Designing a minibinder for a Spo0A C-terminal domain protein

The target is a sporulation initiation factor Spo0A C-terminal domain-containing protein from Eubacteriales.

Target sequence: MISTDINYSPAAVRRLLLNLGATPRYIGFDYVIHAINLSMENSQYLLSVTKELYPDVAKKYHTTIYSVERDIRTVITAIWKRNPGLLSQIAGYPLEKKPTVGEFIAIMREYLLYHQETEHLQCPKESSFCSRNTARL

Starting binder: NDEDDEEDEYNLEPLLIRLALKRKYLPLFESGELSRAEAMRRFRRDMKKEADKMSPKNARRALRIMRAVLRQAAAAQ

Backbone model:
């Protein structure tokens, strides 16, 4: 019997948020980690953020949907103030304004599942043709 | 044009399409199967095609994302 792998890393989510300037001092820190993990397990959460994602986070932490949304937004606001450039790099295009909660979670999910910060995405040669290449995203 | 509120429930469609198209064309570019110009052309074509299926508000968001991606690609030259 081959069980389907659960392919996620809670430590990677936490590390990424710390690099972006979020810390456990924010009430929403754990909320947003859990929201990202849920979306990586089941992408349908991104189609039903208000109706499924927020309620499931609120249930886990014994709080309200309003508190989950508000406290995650506070974390995103802090990230936007501290590291907007890094957040745009993670998104793969220049963000014109602070992302919504759903947008932030989608950006984090895509990055964590499909993007590595390693040089695998860079051109293997250093030639001027290759170095000009945006082989990354 | 008013700045959109951040609480819209179903405004993720443009971003999700952009991410799906990146997953479609980035590997073809990295393998050498497509040039960068051809990958961007196909991205632009498909993004416009998907925007035609969206609400007017979401179509505008999709095209803004598309232009930002193309602008970033041009600046990296």
């Amino acid at each position: 019997m081959i069980s389907t792998d659960i392919n996620y890393s809670p430590a990677a989510v936490r590390r990424l948020l710390l690099n972006l300037g979020a810390t456990p001092r924010y009430i929403g820190f754990d909320y947003v980690i859990h929201a990202i993990n849920l979306s990586m397990e089941n992408s349908q959460y991104l189609l039903s953020v208000t109706k499924e994602l927020y309620p499931d986070v609120a249930k886990k932490y014994h709080t309200t949907i309003y508190s989950v949304e508000r406290d995650i937004r506070t974390v995103i606001t802090a990230i936007w103030k501290r590291n907007p450039g890094l957040l745009s790099q993670i998104a793969g295009y220049p963000l014109e304004k602070k992302p919504t909660v759903g947008e932030f979670i989608a950006i984090m999910r895509e990055y964590l599942l499909y993007h590595q910060e390693t040089e695998h995405l860079q051109c293997p040669k250093e030639s001027s043709f290759c170095s000009r290449n945006t082989a990354r995203l | 044009n008013d700045e959109d509120d951040e609480e819209d429930e179903y405004n993720l469609e443009p971003l999700l399409i952009r991410l799906a198209l990146k997953r479609k064309y980035l590997p073809l570019f990295e393998s050498g199967e497509l040039s960068r110009a051809e990958a961007m052309r196909r991205f632009r074509r498909d993004m416009k095609k998907e925007a035609d299926k969206m609400s007017p508000k979401n179509a505008r968001r999709a095209l803004r994302i598309m232009r930002a991606v193309l602008r970033q690609a041009a600046a990296a030259q």

All structures and binding effects here are predictions, not measurements.

1. Should we expect Y to W at position 10, L to M at position 15 and R to V at position 23 to alter the binder's hold on the target? Yes, for the worse. Neither design has a reliable pose, so contacts cannot explain why. The starting binder remains the incumbent, the best design so far.

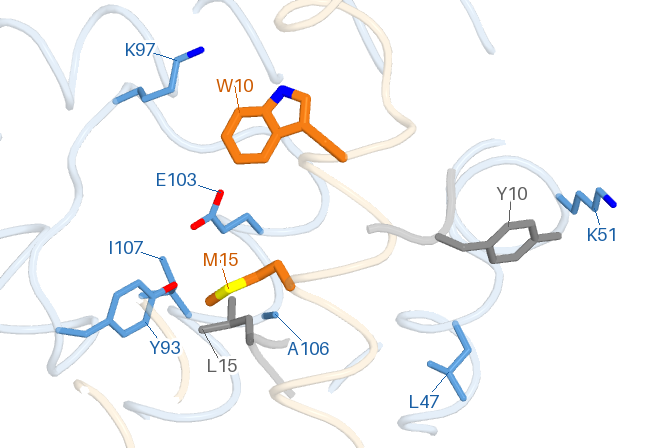
Binder changes Y10W and L15M near target L47, Y93, E103 and I107, with old side chains gray, new ones orange and target residues blue. Each close-up shows one of several predicted models, with close polar atoms joined by dashes; only those that persist from model to model count as bonds in the text.

2. Is predicted binding better after Y to F at position 10, E to Y at position 30 and Q to I at position 72? No, it is worse. All three add hydrophobic character, but the variant still finds no definite place on the target and is dropped.

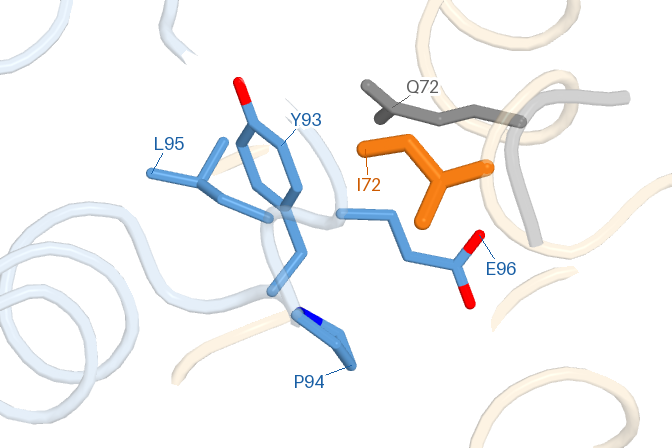
Q72I with target Y93, P94, L95 and E96.

3. If V to A at position 69 went into the binder, would the modelled complex be more or less stable? About equally stable. Trimming this side chain in the third helix leaves the pose just as uncertain, and the incumbent stays.

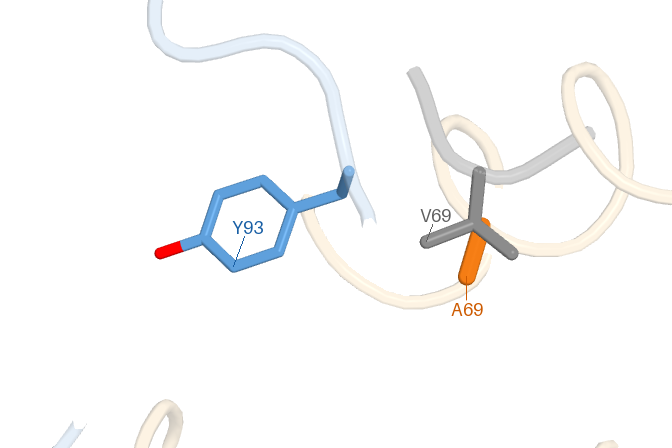
V69A with target Y93.

4. Imagine a variant with A to F at position 68, A to Y at position 76 and Q to E at position 77. How would its predicted affinity compare? It is lower than the incumbent's. Two aromatic rings and an acid near the binder's C-terminus yield no convincing interface, and none is kept.

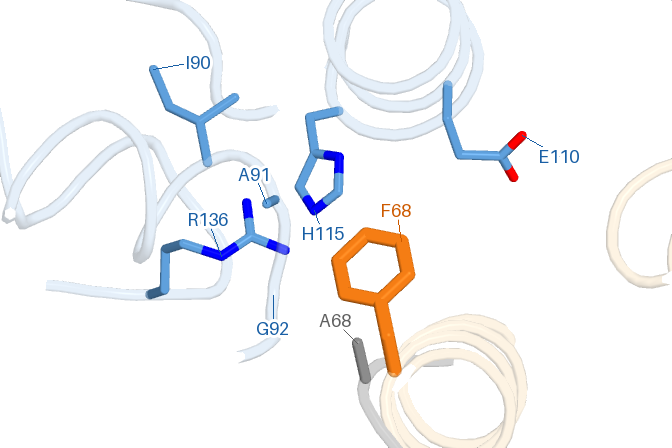
A68F with target I90, A91, G92 and E110.

5. Should we expect L to N at position 19 to change binding or leave it intact? The prediction changes greatly for the better, and this variant becomes the incumbent. A credible pose appears, with N19 in the binder's first helix resting against target E110. Along that helix, binder L12 meets target L46, L15 meets Y93 and I107, and R23 forms a salt bridge with E110. Leucine may have fitted this arrangement poorly, though N19's own contact hardly explains so large a gain.

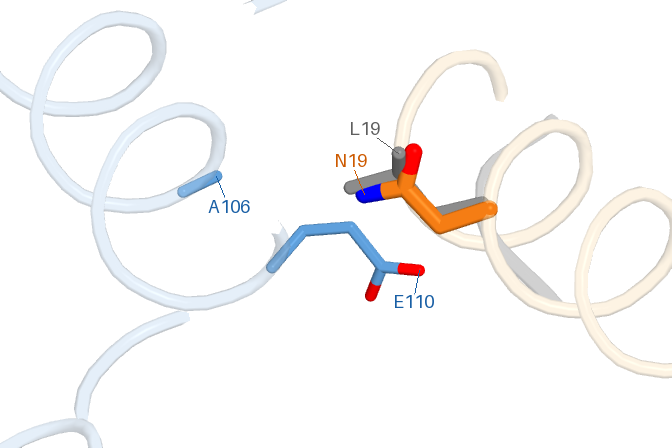
L19N with target A106 and E110.

6. Is modelled binding better after E to Y at position 30? No, it is far worse, and the change is rejected. Binder E30, in the first helix, has no consistent target contact, yet tyrosine there leaves the whole pose uncertain. The contacts offer no explanation.

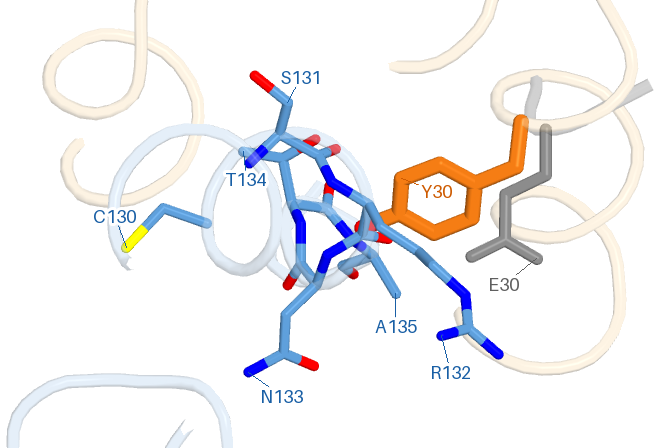
E30Y with target residues C130 to A135.

7. With L to M at position 15, R to M at position 23 and F to I at position 43, would the predicted complex be more or less stable? Much less stable, so the incumbent stands. Binder L15 lies against target Y93, E103 and I107, F43 touches L137, and R23 pairs with E110 while leaning on Y114. The variant has no dependable pose. Methionine cannot replace that salt bridge, a plausible cause despite relieving R23's closeness to the positive target R109, but no change is tested alone.

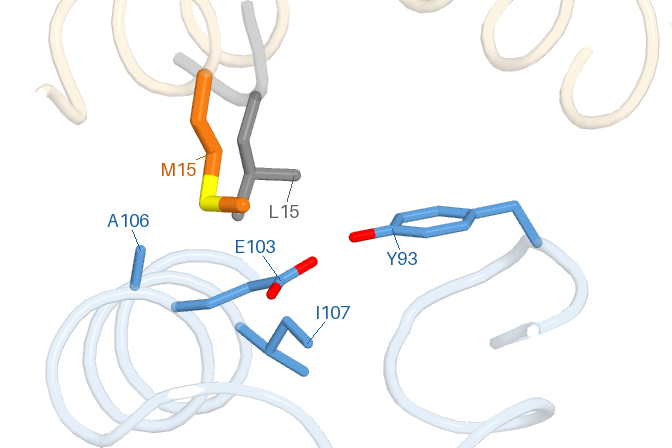
L15M with target Y93, E103, A106 and I107.

8. Picture the incumbent with Y to A at position 25, F to N at position 29 and R to N at position 36. How would its computed affinity compare? It is much lower, and the variant is discarded. Binder Y25 and F29 only graze target L137 and T134, while R36 hydrogen bonds to T134. Losing such modest contacts scarcely explains the loss of a clear pose; the two rings may also support the binder's own fold.

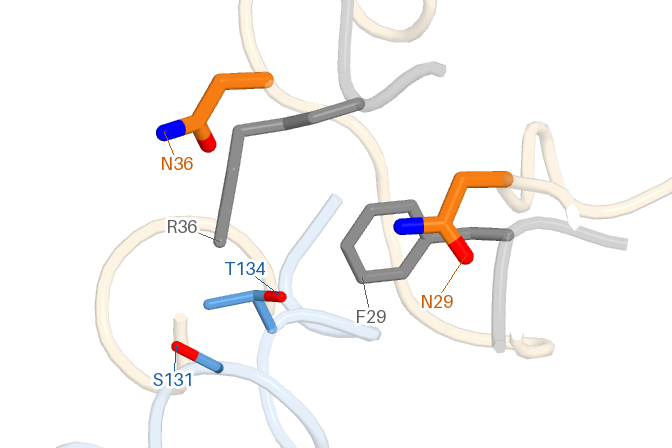
F29N and R36N with target S131 and T134.

9. Should we expect E to D at position 3, L to A at position 12 and I to N at position 65 to affect binding? Yes, much for the worse, and they are not kept. Binder E3 has no regular partner, but L12 nestles against target L46, G102 and E103, and I65 rests on Y93. Shrinking one hydrophobic contact and making the other polar probably explains why the pose becomes unreliable.

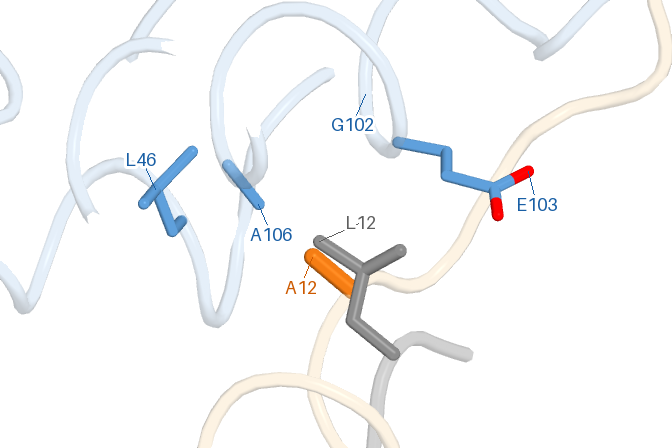
L12A with target L46, G102, E103 and A106.

10. Is predicted binding better after D to E at position 5, L to M at position 15 and N to F at position 19? Better, yes, and all three carry forward. Binder F19 reaches target A106 and I107 as well as E110, suggesting that its ring covers hydrophobic surface that asparagine misses. M15 keeps E103 and I107 but leaves Y93, and position 5 stays off the interface. As the pose shifts, binder L26 gains target L137, while K22 loses its salt bridge to E110 and R18 its hydrogen bond to the A91 backbone. No single change can claim the gain.

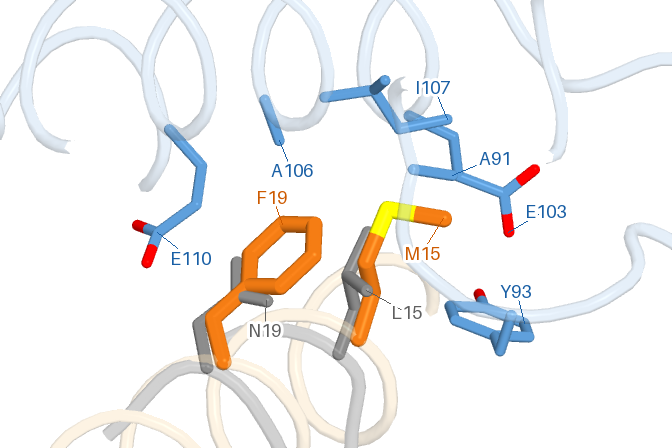
L15M and N19F with target Y93, E103, A106, I107 and E110.

11. If F to L at position 19, K to A at position 22 and E to D at position 30 went in, would the modelled complex be more or less stable? Far less stable, so the incumbent remains. Binder K22 and E30 only brush the target, whereas F19 covers A106, I107 and E110. The pose is uncertain again, as in every earlier design with L19. Since both asparagine and phenylalanine are tolerated, leucine's shape is a likelier suspect than its hydrophobicity, although the other changes may contribute.

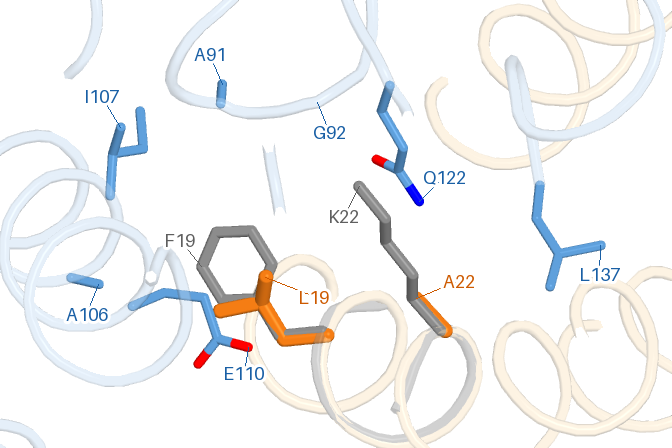
F19L and K22A with target G92, A106, I107, E110 and L137.

12. Imagine a variant with E to D at position 6, Y to D at position 10 and R to Q at position 36. How would its predicted affinity compare? It is higher, making this the new incumbent. In the loop before the binder's first helix, Y10 has no lasting contact, but D10 hydrogen bonds to target S48 and T50 and to the backbone of V49 and T50. A short carboxylate suits such hydroxyl and amide groups, and probably helps most, since D6 and Q36 have no steady partners. The pose shifts too: binder N11 and E13 meet target L47, and L12 gains a backbone hydrogen bond with L46. Meanwhile, binder R18 loses its bonds to target G92 and L137, and L26 leaves L137.

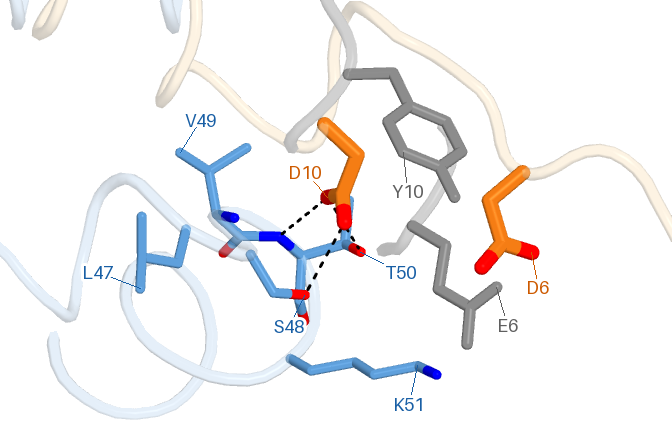
Y10D and E6D with target L47, S48, V49, T50 and K51.

13. Should we expect R to K at position 64 to change binding or leave it intact? Leave it about intact, and the incumbent stays. Binder R64, in the third helix, forms a salt bridge with target E96 that lysine does not maintain, so this pairing seems dispensable.

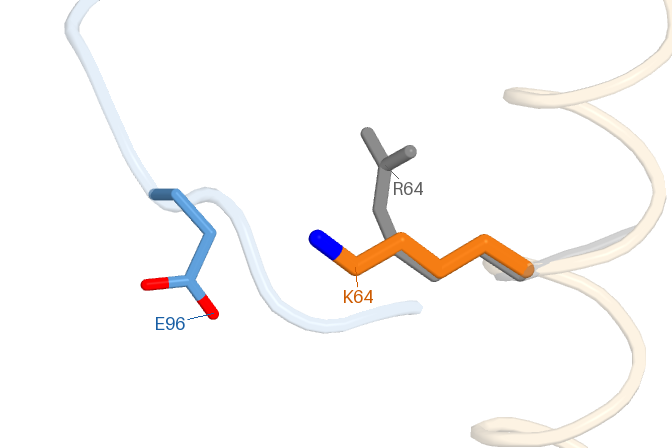
R64K with target E96.

14. Is computed binding better after R to Y at position 23? No, it is far worse, and arginine stays. Binder R23 pairs with target E110 and lies against Y114 and H115; with tyrosine, no trustworthy pose remains. This lone change suggests that the site needs a long, positive side chain, which a neutral ring cannot replace.

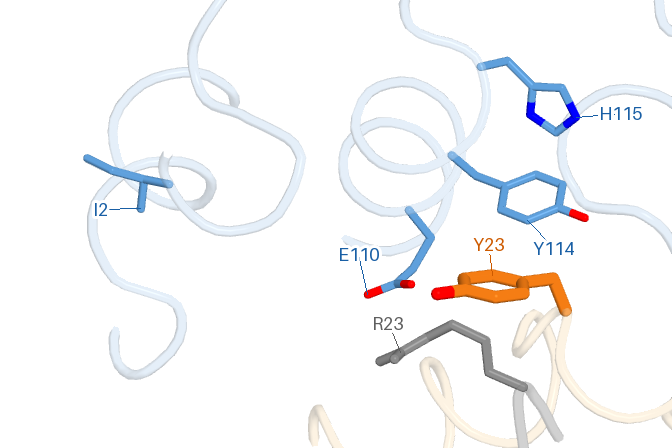
R23Y with target E110, Y114 and H115.

15. With L to V at position 12, R to I at position 23 and Q to M at position 72, would the predicted complex be more or less stable? Much less stable, with no settled pose, and the variant is dropped. Valine shortens the side chain facing target L46, G102 and E103, and methionine alters the contact with P94. Losing binder R23's salt bridge to target E110 could be enough by itself.

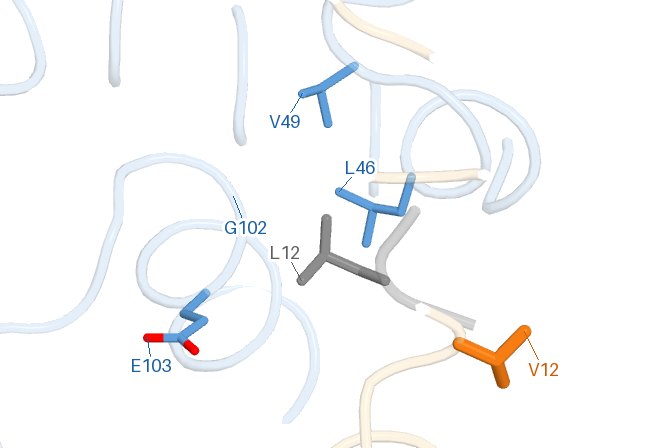
L12V with target L46, V49, G102 and E103.

16. Consider a variant with E to Y at position 9, M to E at position 15 and Q to F at position 72. How would its modelled affinity compare? It is far lower, and the incumbent holds. Binder E9 touches target T100, Q72 touches P94, and M15 lies on E103, A106 and I107. Glutamate at 15 would put a negative charge beside E103 and against hydrophobic surface. That may be why the pose becomes doubtful, though the two new rings could also interfere.

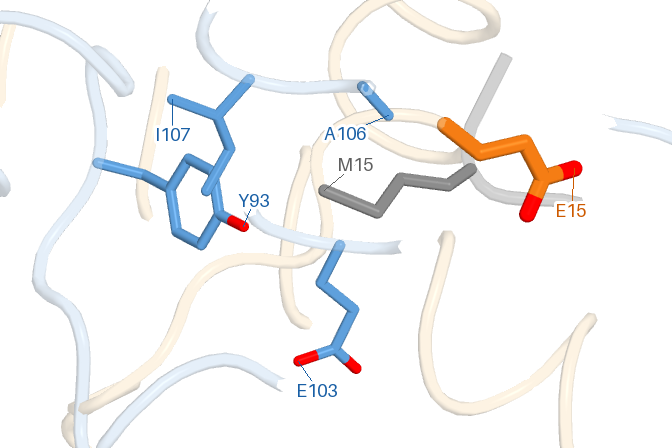
M15E with target Y93, E103, A106 and I107.

17. Should we expect N to S at position 11, R to I at position 23 and V to F at position 69 to alter binding? Yes, greatly for the worse, and they are rejected. Binder N11 contacts target L47 and V69 contacts Y93, but the variant has no reliable pose. Phenylalanine may crowd Y93, and isoleucine again removes the charge that pairs with target E110.

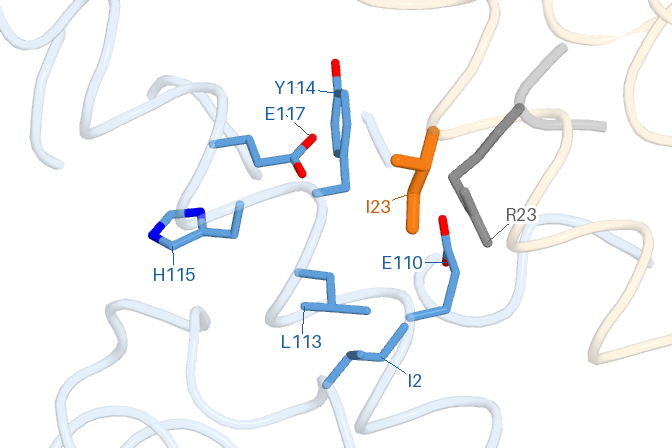
R23I with target E110, L113, Y114 and H115.

The best design is variant 12, which has a confidently modelled interface and is predicted to bind far better than the start. It carries D to E at position 5, E to D at 6, Y to D at 10, L to M at 15, L to F at 19 and R to Q at 36.

Final binder: NDEDEDEDEDNLEPMLIRFALKRKYLPLFESGELSQAEAMRRFRRDMKKEADKMSPKNARRALRIMRAVLRQAAAAQ

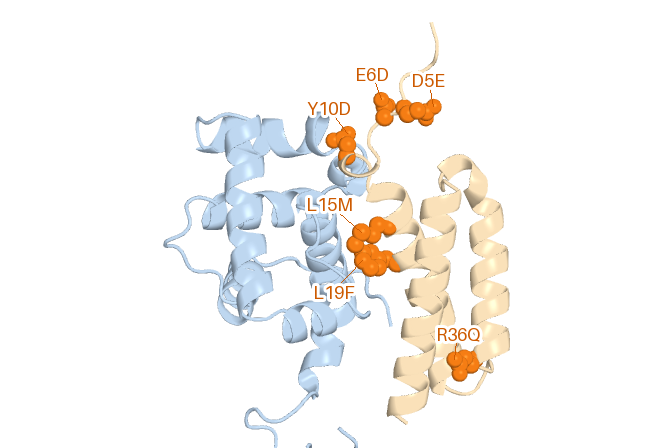
The final complex, with the target pale blue, the binder pale orange and side chains that differ from the start as orange spheres.

The predictions favor a first helix with hydrophobic side chains on one face: leucines at 12 and 16 against target L46, methionine or leucine at 15 against E103 and I107, and phenylalanine at 19 across Y93, A106, I107 and E110. Polar anchors flank this strip, with aspartate at binder position 10 bonding to target S48 through T50, and arginine at 23 pairing with E110. From the third helix, binder I65 and V69 cover target Y93, A68 and Q72 meet P94, and R61 pairs with E103, while the salt bridge from R64 appears optional.

The clearest things to avoid are leucine at 19, replacing R23 with a neutral residue, and tyrosine at 30. Smaller side chains at 12, an acid at 15 and a polar residue at 65 also look unfavorable, though these are tested only alongside other changes.